Biochemist: A phenylalanine on one strand of the target touches both chains of our starting antibody Fv. The target is a Halarchaeum transcription factor zinc-finger domain-containing protein.

Target: MRATTVECPRCEATHEFFLQDEERHLRQCPDCDGWFVFAETRTGVERTALDDPATCPVADCEERVDADDLPAHIVATHDGALD

Starting binder: VH: DVQLQESGPSLVKPSQTLSLTCSVTGDFDSDEFWSWIRKFPGNRLEYMGYVTPSGKANYNPSLKSRISITRDTSKNQYYLDLNSVTTEDTATYYCANLGGDYWGQGTLVTVSA VL: DIVLTQSPATLSVTPGNSVSLSCRASQSVGKFLHWYQQKSHESPRLLIKYASERVSGIPSRFRGRGRGTRFRLSINSVETEDFGMYFCQQVTVMPLTFGGGTKLEIK

This is the structural model for those sequences.
């Protein structure tokens, strides 16, 4: 578990988030409840507000993801679940 | 094998600074973050903050300028200072690693006149 | 701060029966939720990390599930050593808040 300081792209509040070994991180801001995605880079953190994250349609998952990442999420997390 | 032990006074007067030490022994990862957590009467747990291997600390905003968490790497000791205590700071204080795998036994600190 | 609401506050069960404990977050914590057991006069014991990952040495009768805002800890065939307090903790963002606990007691 590692920690990263991220500024919310909507309300600019600064938060300390904890991460696993993923490249992109979908989070909900504790202050404004807005959704955003961030990724660590060599020079800092890139972040993008999301107005409407997708909900995984696989039964019993219902994970919220960036719509652009939904296919990758399904393959990585639910391989076999599409059977 | 990792062991954590809290030490310090069990009784502190209002307005004083509560100071506790966590001593860590055994085979633990040098990259560990070390935390302080307290349990109030009535079983409410409060996460107080942590210190990183580099000595940076991050605190629960509810404790703001009253709290300091520091370390002495040469002694594998981690310190909690809580300033300006009141009776509402009466609790059992624990040190733990960030992941929650290792906890001290806890020390009851009573704040009373 | 993310508020974790645990229910029920107290759960009475006869050993051998199964139970399910609930933890609800005020906003999404993804899978970043841990479960602890705390018996009287003991330190918390980590049972489940990241919603569903059983810690080494924890009996298989303990199962965690959930994602986002709704989480459950199941204990199949409760044993006498399982009685005590159970806490959830969100570990996505500081402060790493805990739920109010569920007391599991003998019926």
């Amino acid at each position: 578990m590692r920690a990263t300081t991220v500024e919310c792209p909507r309300c600019e509040a600064t938060h300390e988030f904890f991460l696993q070994d993923e490249e992109r991180h979908l989070r909900q801001c504790p202050d404004c409840d807005g959704w955003f995605v961030f990724a660590e880079t060599r020079t800092g953190v890139e972040r993008t507000a999301l107005d409407d994250p997708a909900t995984c349609p696989v039964a019993d998952c219902e994970e919220r993801v960036d719509a652009d990442d939904l296919p990758a999420h399904i393959v990585a997390t639910h391989d076999g679940a599409l059977d | 094998d990792v062991q954590l032990q809290e030490s310090g006074p069990s009784l502190v007067k209002p307005s004083q600074t509560l100071s506790l030490t966590c001593s860590v022994t055994g085979d633990f990862d040098s990259d560990e973050f070390w935390s302080w957590i307290r349990k109030f009467p009535g079983n409410r747990l409060e996460y107080m903050g942590y210190v990183t291997p580099s000595g940076k600390a991050n605190y629960n905003p509810s404790l703001k300028s009253r709290i300091s968490i520091t370390r002495d790497t040469s002694k594998n000791q981690y310190y909690l200072d809580l300033n300006s205590v009141t009776t509402e700071d009466t609790a059992t204080y624990y040190c733990a690693n960030l992941g929650g795998d290792y906890w001290g036994q806890g020390t009851l600190v009573t704040v009373s006149a | 701060d993310i508020v974790l609401t645990q229910s029920p506050a107290t759960l009475s069960v006869t050993p051998g029966n199964s139970v399910s404990l609930s933890c609800r977050a005020s906003q999404s914590v993804g899978k970043f939720l841990h479960w602890y057991q705390q018996k009287s006069h003991e330190s918390p014991r980590l049972l489940i990390k990241y919603a569903s990952e059983r810690v080494s040495g924890i009996p298989s009768r303990f199962r965690g599930r959930g994602r986002g805002t709704r989480f459950r800890l199941s204990i199949n065939s409760v044993e006498t050593e399982d009685f005590g307090m159970y806490f959830c903790q969100q570990v996505t963002v500081m402060p790493l808040t805990f739920g109010g606990g569920t007391k599991l007691e003998i019926k």

Structural biologist: Every structure and binding outcome here is a prediction, with no measurements behind it. Numbering is sequential along each chain, and residues without a chain label belong to the target.

Biochemist: Heavy-chain Phe33 grazes Ala3, light-chain Ser28 meets Gln28 and Trp35, and light-chain Val93 touches His15, Phe17 and Pro30. Should heavy-chain Phe33Met with light-chain Ser28Tyr and Val93Leu bind worse than the start?

Structural biologist: No, predicted binding is about the same, so the start remains the working design. The tyrosine adds Leu26, perhaps offsetting lost contacts, including Ala3 and His15.

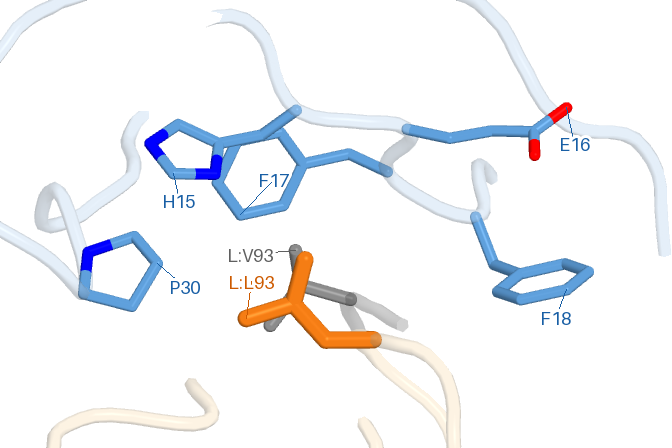
Light-chain Val93Leu near His15, Phe17 and Pro30, with the old side chain gray, the new orange and the target blue. Throughout, dashed lines are the polar contacts of just the one model drawn; a bond that most other predictions lack is treated as absent in the text.

Biochemist: Light-chain Tyr50 rests against Met1 and Gln20, and light-chain Val93 against His15, Phe17 and Pro30. Will light-chain Tyr50Leu and Val93Lys engage the target more strongly?

Structural biologist: No, far less strongly, by prediction. No reliable pose emerges, so contacts cannot explain why.

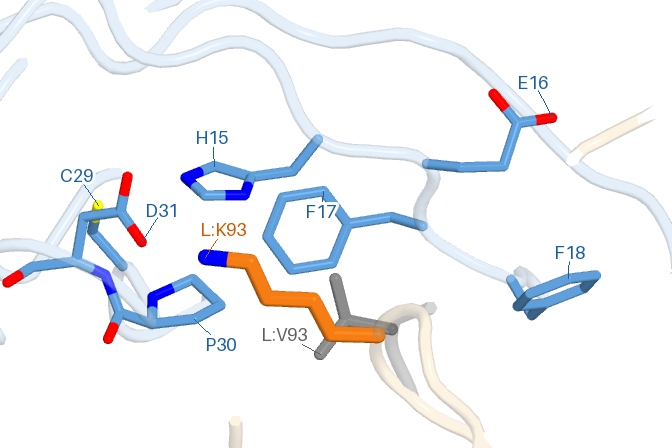
Light-chain Val93Lys, laid onto the earlier pose, near Phe17 and Pro30.

Biochemist: Heavy-chain Tyr50 meets Glu16 and Phe18. Does heavy-chain Tyr50Pro, with heavy-chain Phe33Ile by Ala3 and light-chain Val93Gly by Phe17, weaken or strengthen binding?

Structural biologist: It greatly weakens predicted binding, again without a trustworthy pose. Proline and glycine might disturb the backbone.

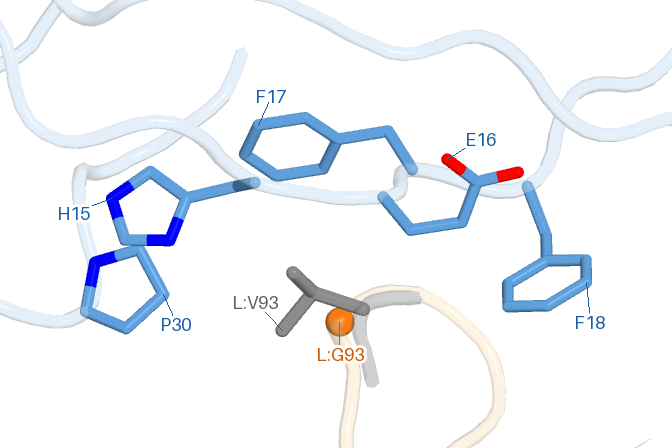
Light-chain Val93Gly, laid onto the earlier pose, near His15 and Phe17.

Biochemist: Heavy-chain Phe33 skims Ala3, heavy-chain Gly99 lacks steady contacts, and light-chain Gln27 meets Gln28, Cys29 and Asp33. Do heavy-chain Phe33Tyr and Gly99Asp with light-chain Gln27Asn hurt?

Structural biologist: No, they help predicted binding, and this becomes the working design. The asparagine keeps those partners, and the aspartate brushes Met1. The tyrosine lies against Arg2 and hydrogen-bonds to Ala3's backbone, plausibly using its added hydroxyl, though no swap is isolated.

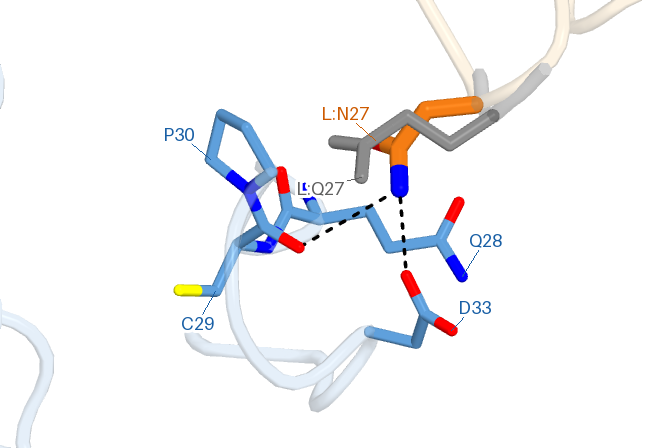
Light-chain Gln27Asn near Gln28, Cys29 and Asp33.

Biochemist: Heavy-chain Asn58 touches Glu16, while light-chain Thr92 hydrogen-bonds to Arg27 and Phe18's backbone. Should heavy-chain Asn58Ser with light-chain Thr92Ser bind worse?

Structural biologist: No, it is predicted to bind better, and both swaps carry forward. Heavy-chain Ser58 and Tyr50 now hydrogen-bond to Glu16, and light-chain Ser92 adds a bond from its backbone to Arg27. Small hydroxyl side chains may fit these charged partners better.

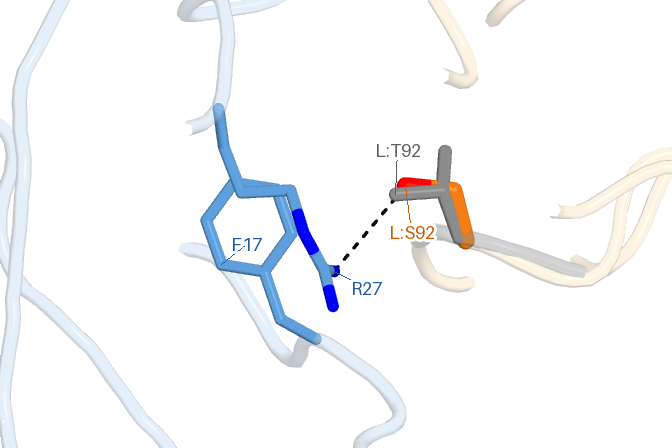
Light-chain Thr92Ser near Phe17 and Arg27.

Biochemist: Heavy-chain Leu98 covers Met1 and Phe18, heavy-chain Asp99 brushes Met1, and light-chain Ser92 holds Phe18 and Arg27. Will heavy-chain Leu98Gly and Asp99Asn with light-chain Ser92Arg bind more strongly?

Structural biologist: No, less strongly in the model. The glycine only grazes Met1, and the arginine sits close to Arg27, suggesting charge repulsion.

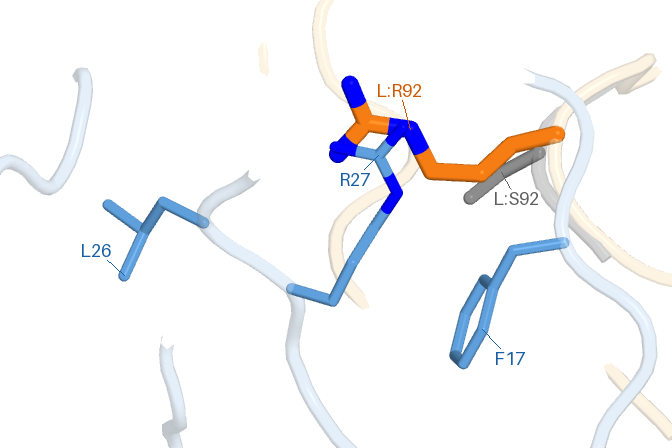
Light-chain Ser92Arg near Phe17 and Arg27.

Biochemist: Light-chain Val91 touches Met1, and light-chain Val93 touches Phe17 and Pro30. Do light-chain Val91Trp and Val93Leu weaken or strengthen binding?

Structural biologist: They weaken predicted binding. Both keep their partners and the leucine adds His15, but light-chain Ser92 loses a bond to Arg27. Extra bulk may displace the loop.

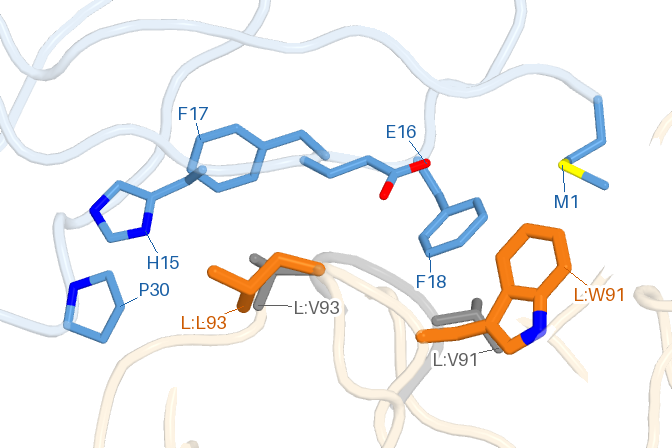
Light-chain Val91Trp and Val93Leu near Met1, Phe17 and Pro30.

Biochemist: Heavy-chain Leu98 still covers Met1 and Phe18, while light-chain Gly30 has no steady partner. Does heavy-chain Leu98Ala with light-chain Gly30Ile hurt?

Structural biologist: No, computed binding improves, making this the working design. The isoleucine settles against Leu26 and Trp35, probably burying hydrophobic surface. The alanine makes little contact, but heavy-chain Tyr33 now reaches Phe18. Either swap could contribute.

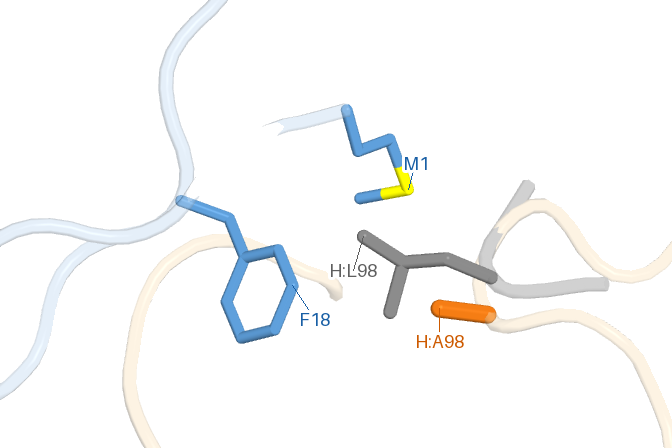
Heavy-chain Leu98Ala near Met1 and Phe18.

Biochemist: Heavy-chain Tyr50 and light-chain Met94 both contact Glu16 and Phe18, and light-chain Tyr50 touches Gln20. Should heavy-chain Tyr50Asp with light-chain Tyr50Ser and Met94Glu bind worse?

Structural biologist: Yes, it is predicted to be worse than the working design. Both rings' packing largely disappears, and the new glutamate lies near Glu16, which probably repels it.

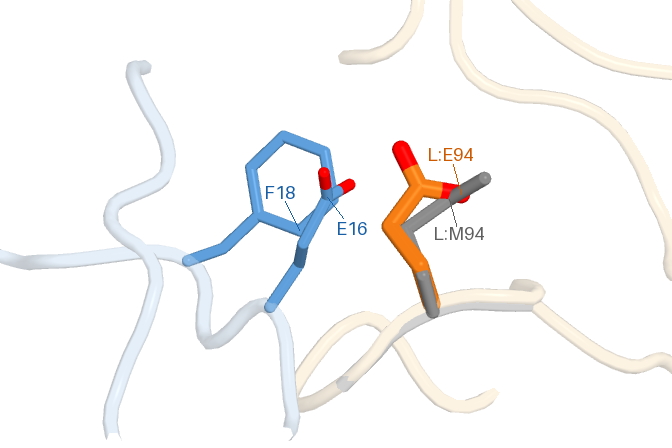
Light-chain Met94Glu near Glu16 and Phe18.

Biochemist: Light-chain Ile30 covers Leu26 and Trp35, and light-chain Phe32 leans on Arg27. Will light-chain Ile30Phe and Phe32Ile engage more strongly?

Structural biologist: No, far less strongly, by prediction. The new phenylalanine adds Arg27, while the new isoleucine leaves it for Gln20. Light-chain Ser92 loses its Arg27 bond and light-chain Arg67 leaves Pro71 and Val75, suggesting a disturbed fit.

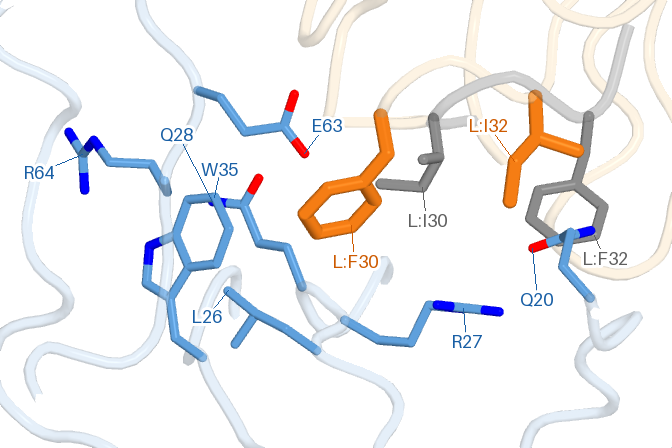
Light-chain Ile30Phe and Phe32Ile near Leu26, Arg27 and Trp35.

Biochemist: Heavy-chain Tyr33 contacts Arg2, Ala3 and Phe18, heavy-chain Ser58 bonds to Glu16, and light-chain Ser28 meets Gln28 and Trp35. Do heavy-chain Tyr33Asn and Ser58Thr with light-chain Ser28Thr weaken or strengthen binding?

Structural biologist: They weaken modelled binding. Both threonines retain their partners, but the asparagine only bonds to Met1's backbone, so lost aromatic packing is a plausible cause.

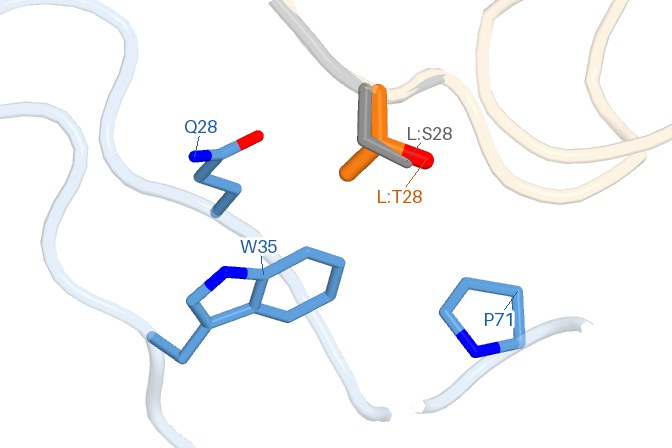
Light-chain Ser28Thr near Gln28 and Trp35.

Biochemist: Heavy-chain Ala98 skims Met1 and Phe18, heavy-chain Asp99 touches Met1, and light-chain Met94 contacts Glu16 and Phe18. Do heavy-chain Ala98Trp and Asp99Ile with light-chain Met94Asn hurt?

Structural biologist: No, predicted binding is essentially unchanged, and the working design stays. The asparagine preserves the methionine's contacts. The tryptophan covers Met1 and Phe18, perhaps balancing contacts that heavy-chain Tyr33 loses.

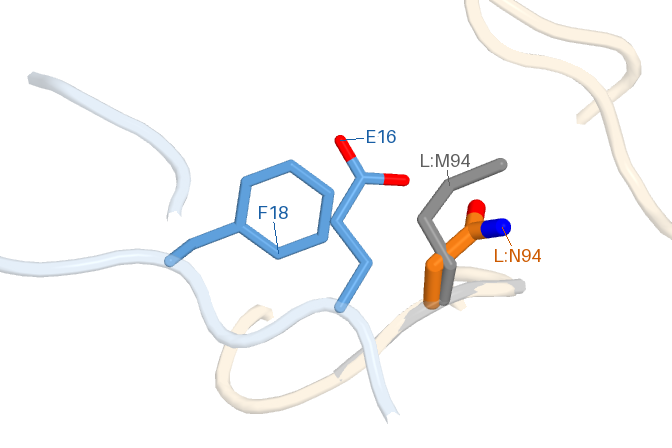
Light-chain Met94Asn near Glu16 and Phe18.

Biochemist: Heavy-chain Tyr50 meets Glu16 and Phe18, and light-chain Phe32 meets Arg27. Should heavy-chain Tyr50Leu with light-chain Phe32Gln bind worse?

Structural biologist: No, expected binding is about the same, and neither swap is kept. The leucine retains only Phe18, but the glutamine hydrogen-bonds to Arg27 and Phe18's backbone, possibly compensating.

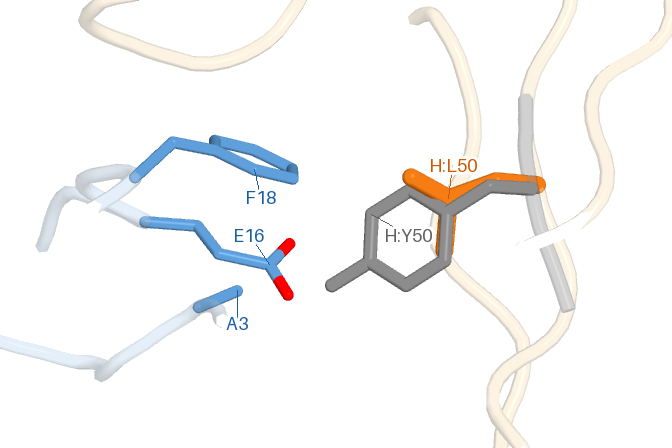
Heavy-chain Tyr50Leu near Glu16 and Phe18.

Biochemist: Heavy-chain Asp99 touches Met1, and light-chain Val93 nestles among His15, Phe17 and Pro30. Will heavy-chain Asp99Ile with light-chain Val93His bind more strongly?

Structural biologist: No, less strongly in the prediction. The isoleucine keeps Met1, while the histidine gains a bond to Gln28's backbone but loses His15. That niche may prefer something compact and nonpolar.

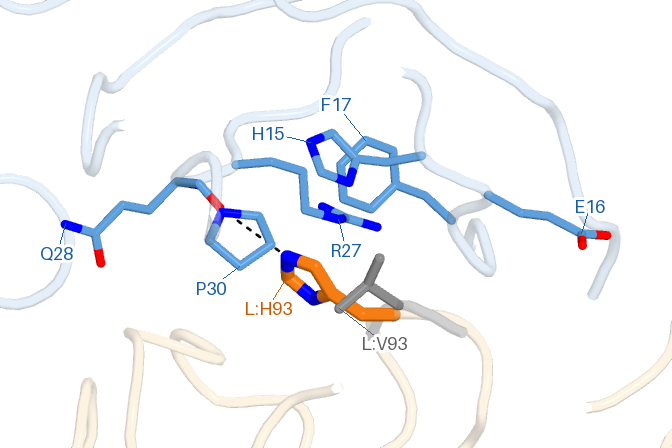
Light-chain Val93His near Phe17, Gln28 and Pro30.

Biochemist: Light-chain Ser28 meets Gln28 and Trp35, and light-chain Tyr50 rests on Gln20. Do light-chain Ser28Leu and Tyr50Asp weaken or strengthen binding?

Structural biologist: They sharply weaken predicted binding. The leucine adds Asp68, the aspartate scarcely reaches Gln20, and light-chain Ser92 loses its Arg27 bond. Those losses may contribute, but hardly explain so large a drop.

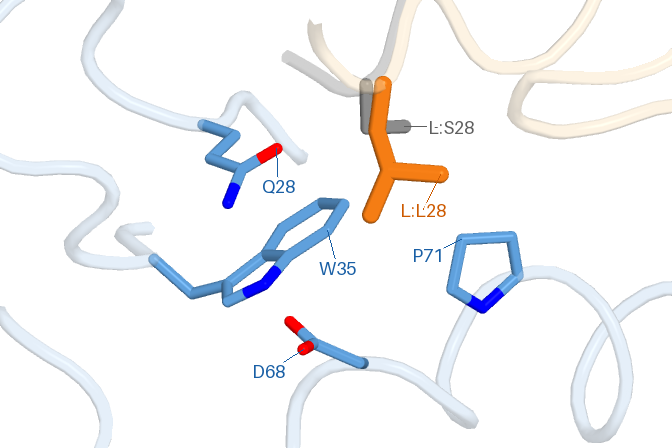
Light-chain Ser28Leu near Gln28, Trp35 and Asp68.

Biochemist: Heavy-chain Ser58 bonds to Glu16, heavy-chain Asp99 touches Met1, and light-chain Ser92 holds Phe18 and Arg27. Do heavy-chain Ser58Asn and Asp99Gly with light-chain Ser92Asp hurt?

Structural biologist: Yes, they hurt predicted binding, although the new aspartate forms a salt bridge with Arg27. Losing a Glu16 hydrogen bond and some Met1 packing may outweigh it.

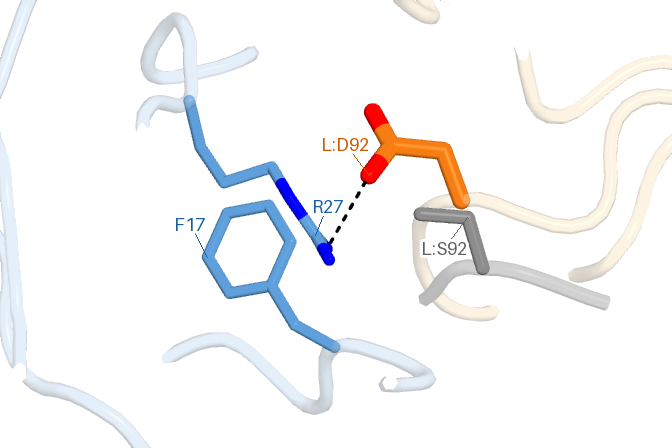
Light-chain Ser92Asp near Phe17 and Arg27.

Biochemist: Light-chain Ile30 sits against Leu26 and Trp35, and light-chain Phe32 against Arg27. Should light-chain Ile30Trp and Phe32Glu bind worse?

Structural biologist: Yes, this variant is predicted to bind worse. The tryptophan moves to Glu22, perhaps too large for the hydrophobic patch, and the glutamate only grazes Gln20 and Arg27.

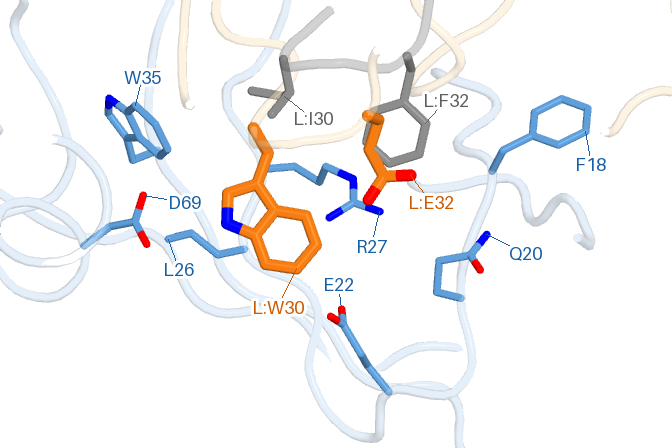
Light-chain Ile30Trp and Phe32Glu near Glu22, Arg27 and Trp35.

Biochemist: Which design is best overall?

Structural biologist: The working design, carrying heavy-chain Phe33Tyr, Asn58Ser, Leu98Ala and Gly99Asp with light-chain Gln27Asn, Gly30Ile and Thr92Ser. Its modelled interface is confident, and its predicted binding is far better than the start's.

Final binder: VH: DVQLQESGPSLVKPSQTLSLTCSVTGDFDSDEYWSWIRKFPGNRLEYMGYVTPSGKASYNPSLKSRISITRDTSKNQYYLDLNSVTTEDTATYYCANADGDYWGQGTLVTVSA VL: DIVLTQSPATLSVTPGNSVSLSCRASNSVIKFLHWYQQKSHESPRLLIKYASERVSGIPSRFRGRGRGTRFRLSINSVETEDFGMYFCQQVSVMPLTFGGGTKLEIK

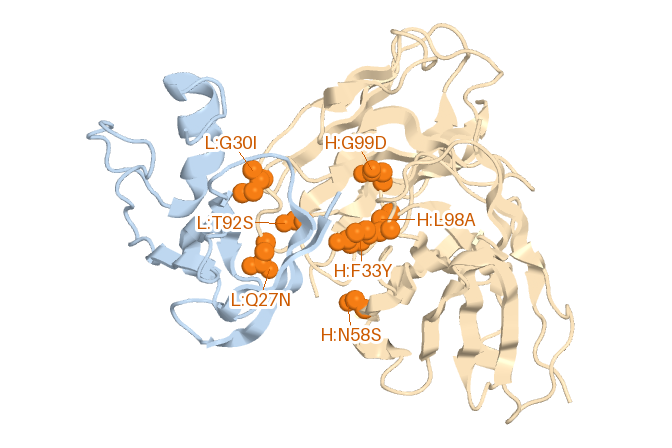
The final complex, with the target pale blue, the binder pale orange and side chains changed from the start as orange spheres.

Biochemist: What does this target want from a binder?

Structural biologist: The predictions favor backbone pairing of light-chain 92 and 94 with Phe18 and Glu16, and hydrophobic packing around Phe18 from heavy-chain Tyr33 and Tyr50 and light-chain Leu96. They favor serines at heavy-chain 58 and light-chain 92 to hydrogen-bond with Glu16 and Arg27. Modest branched side chains suit the nonpolar patches: light-chain Ile30 on Leu26 and Trp35, and light-chain Val93 on Phe17 and Pro30.

Because the swaps come in groups, each preference is an inference. Still, the predictions argue against like charges beside Glu16 or Arg27, large rings at light-chain 30 or 91, and giving up light-chain Tyr50.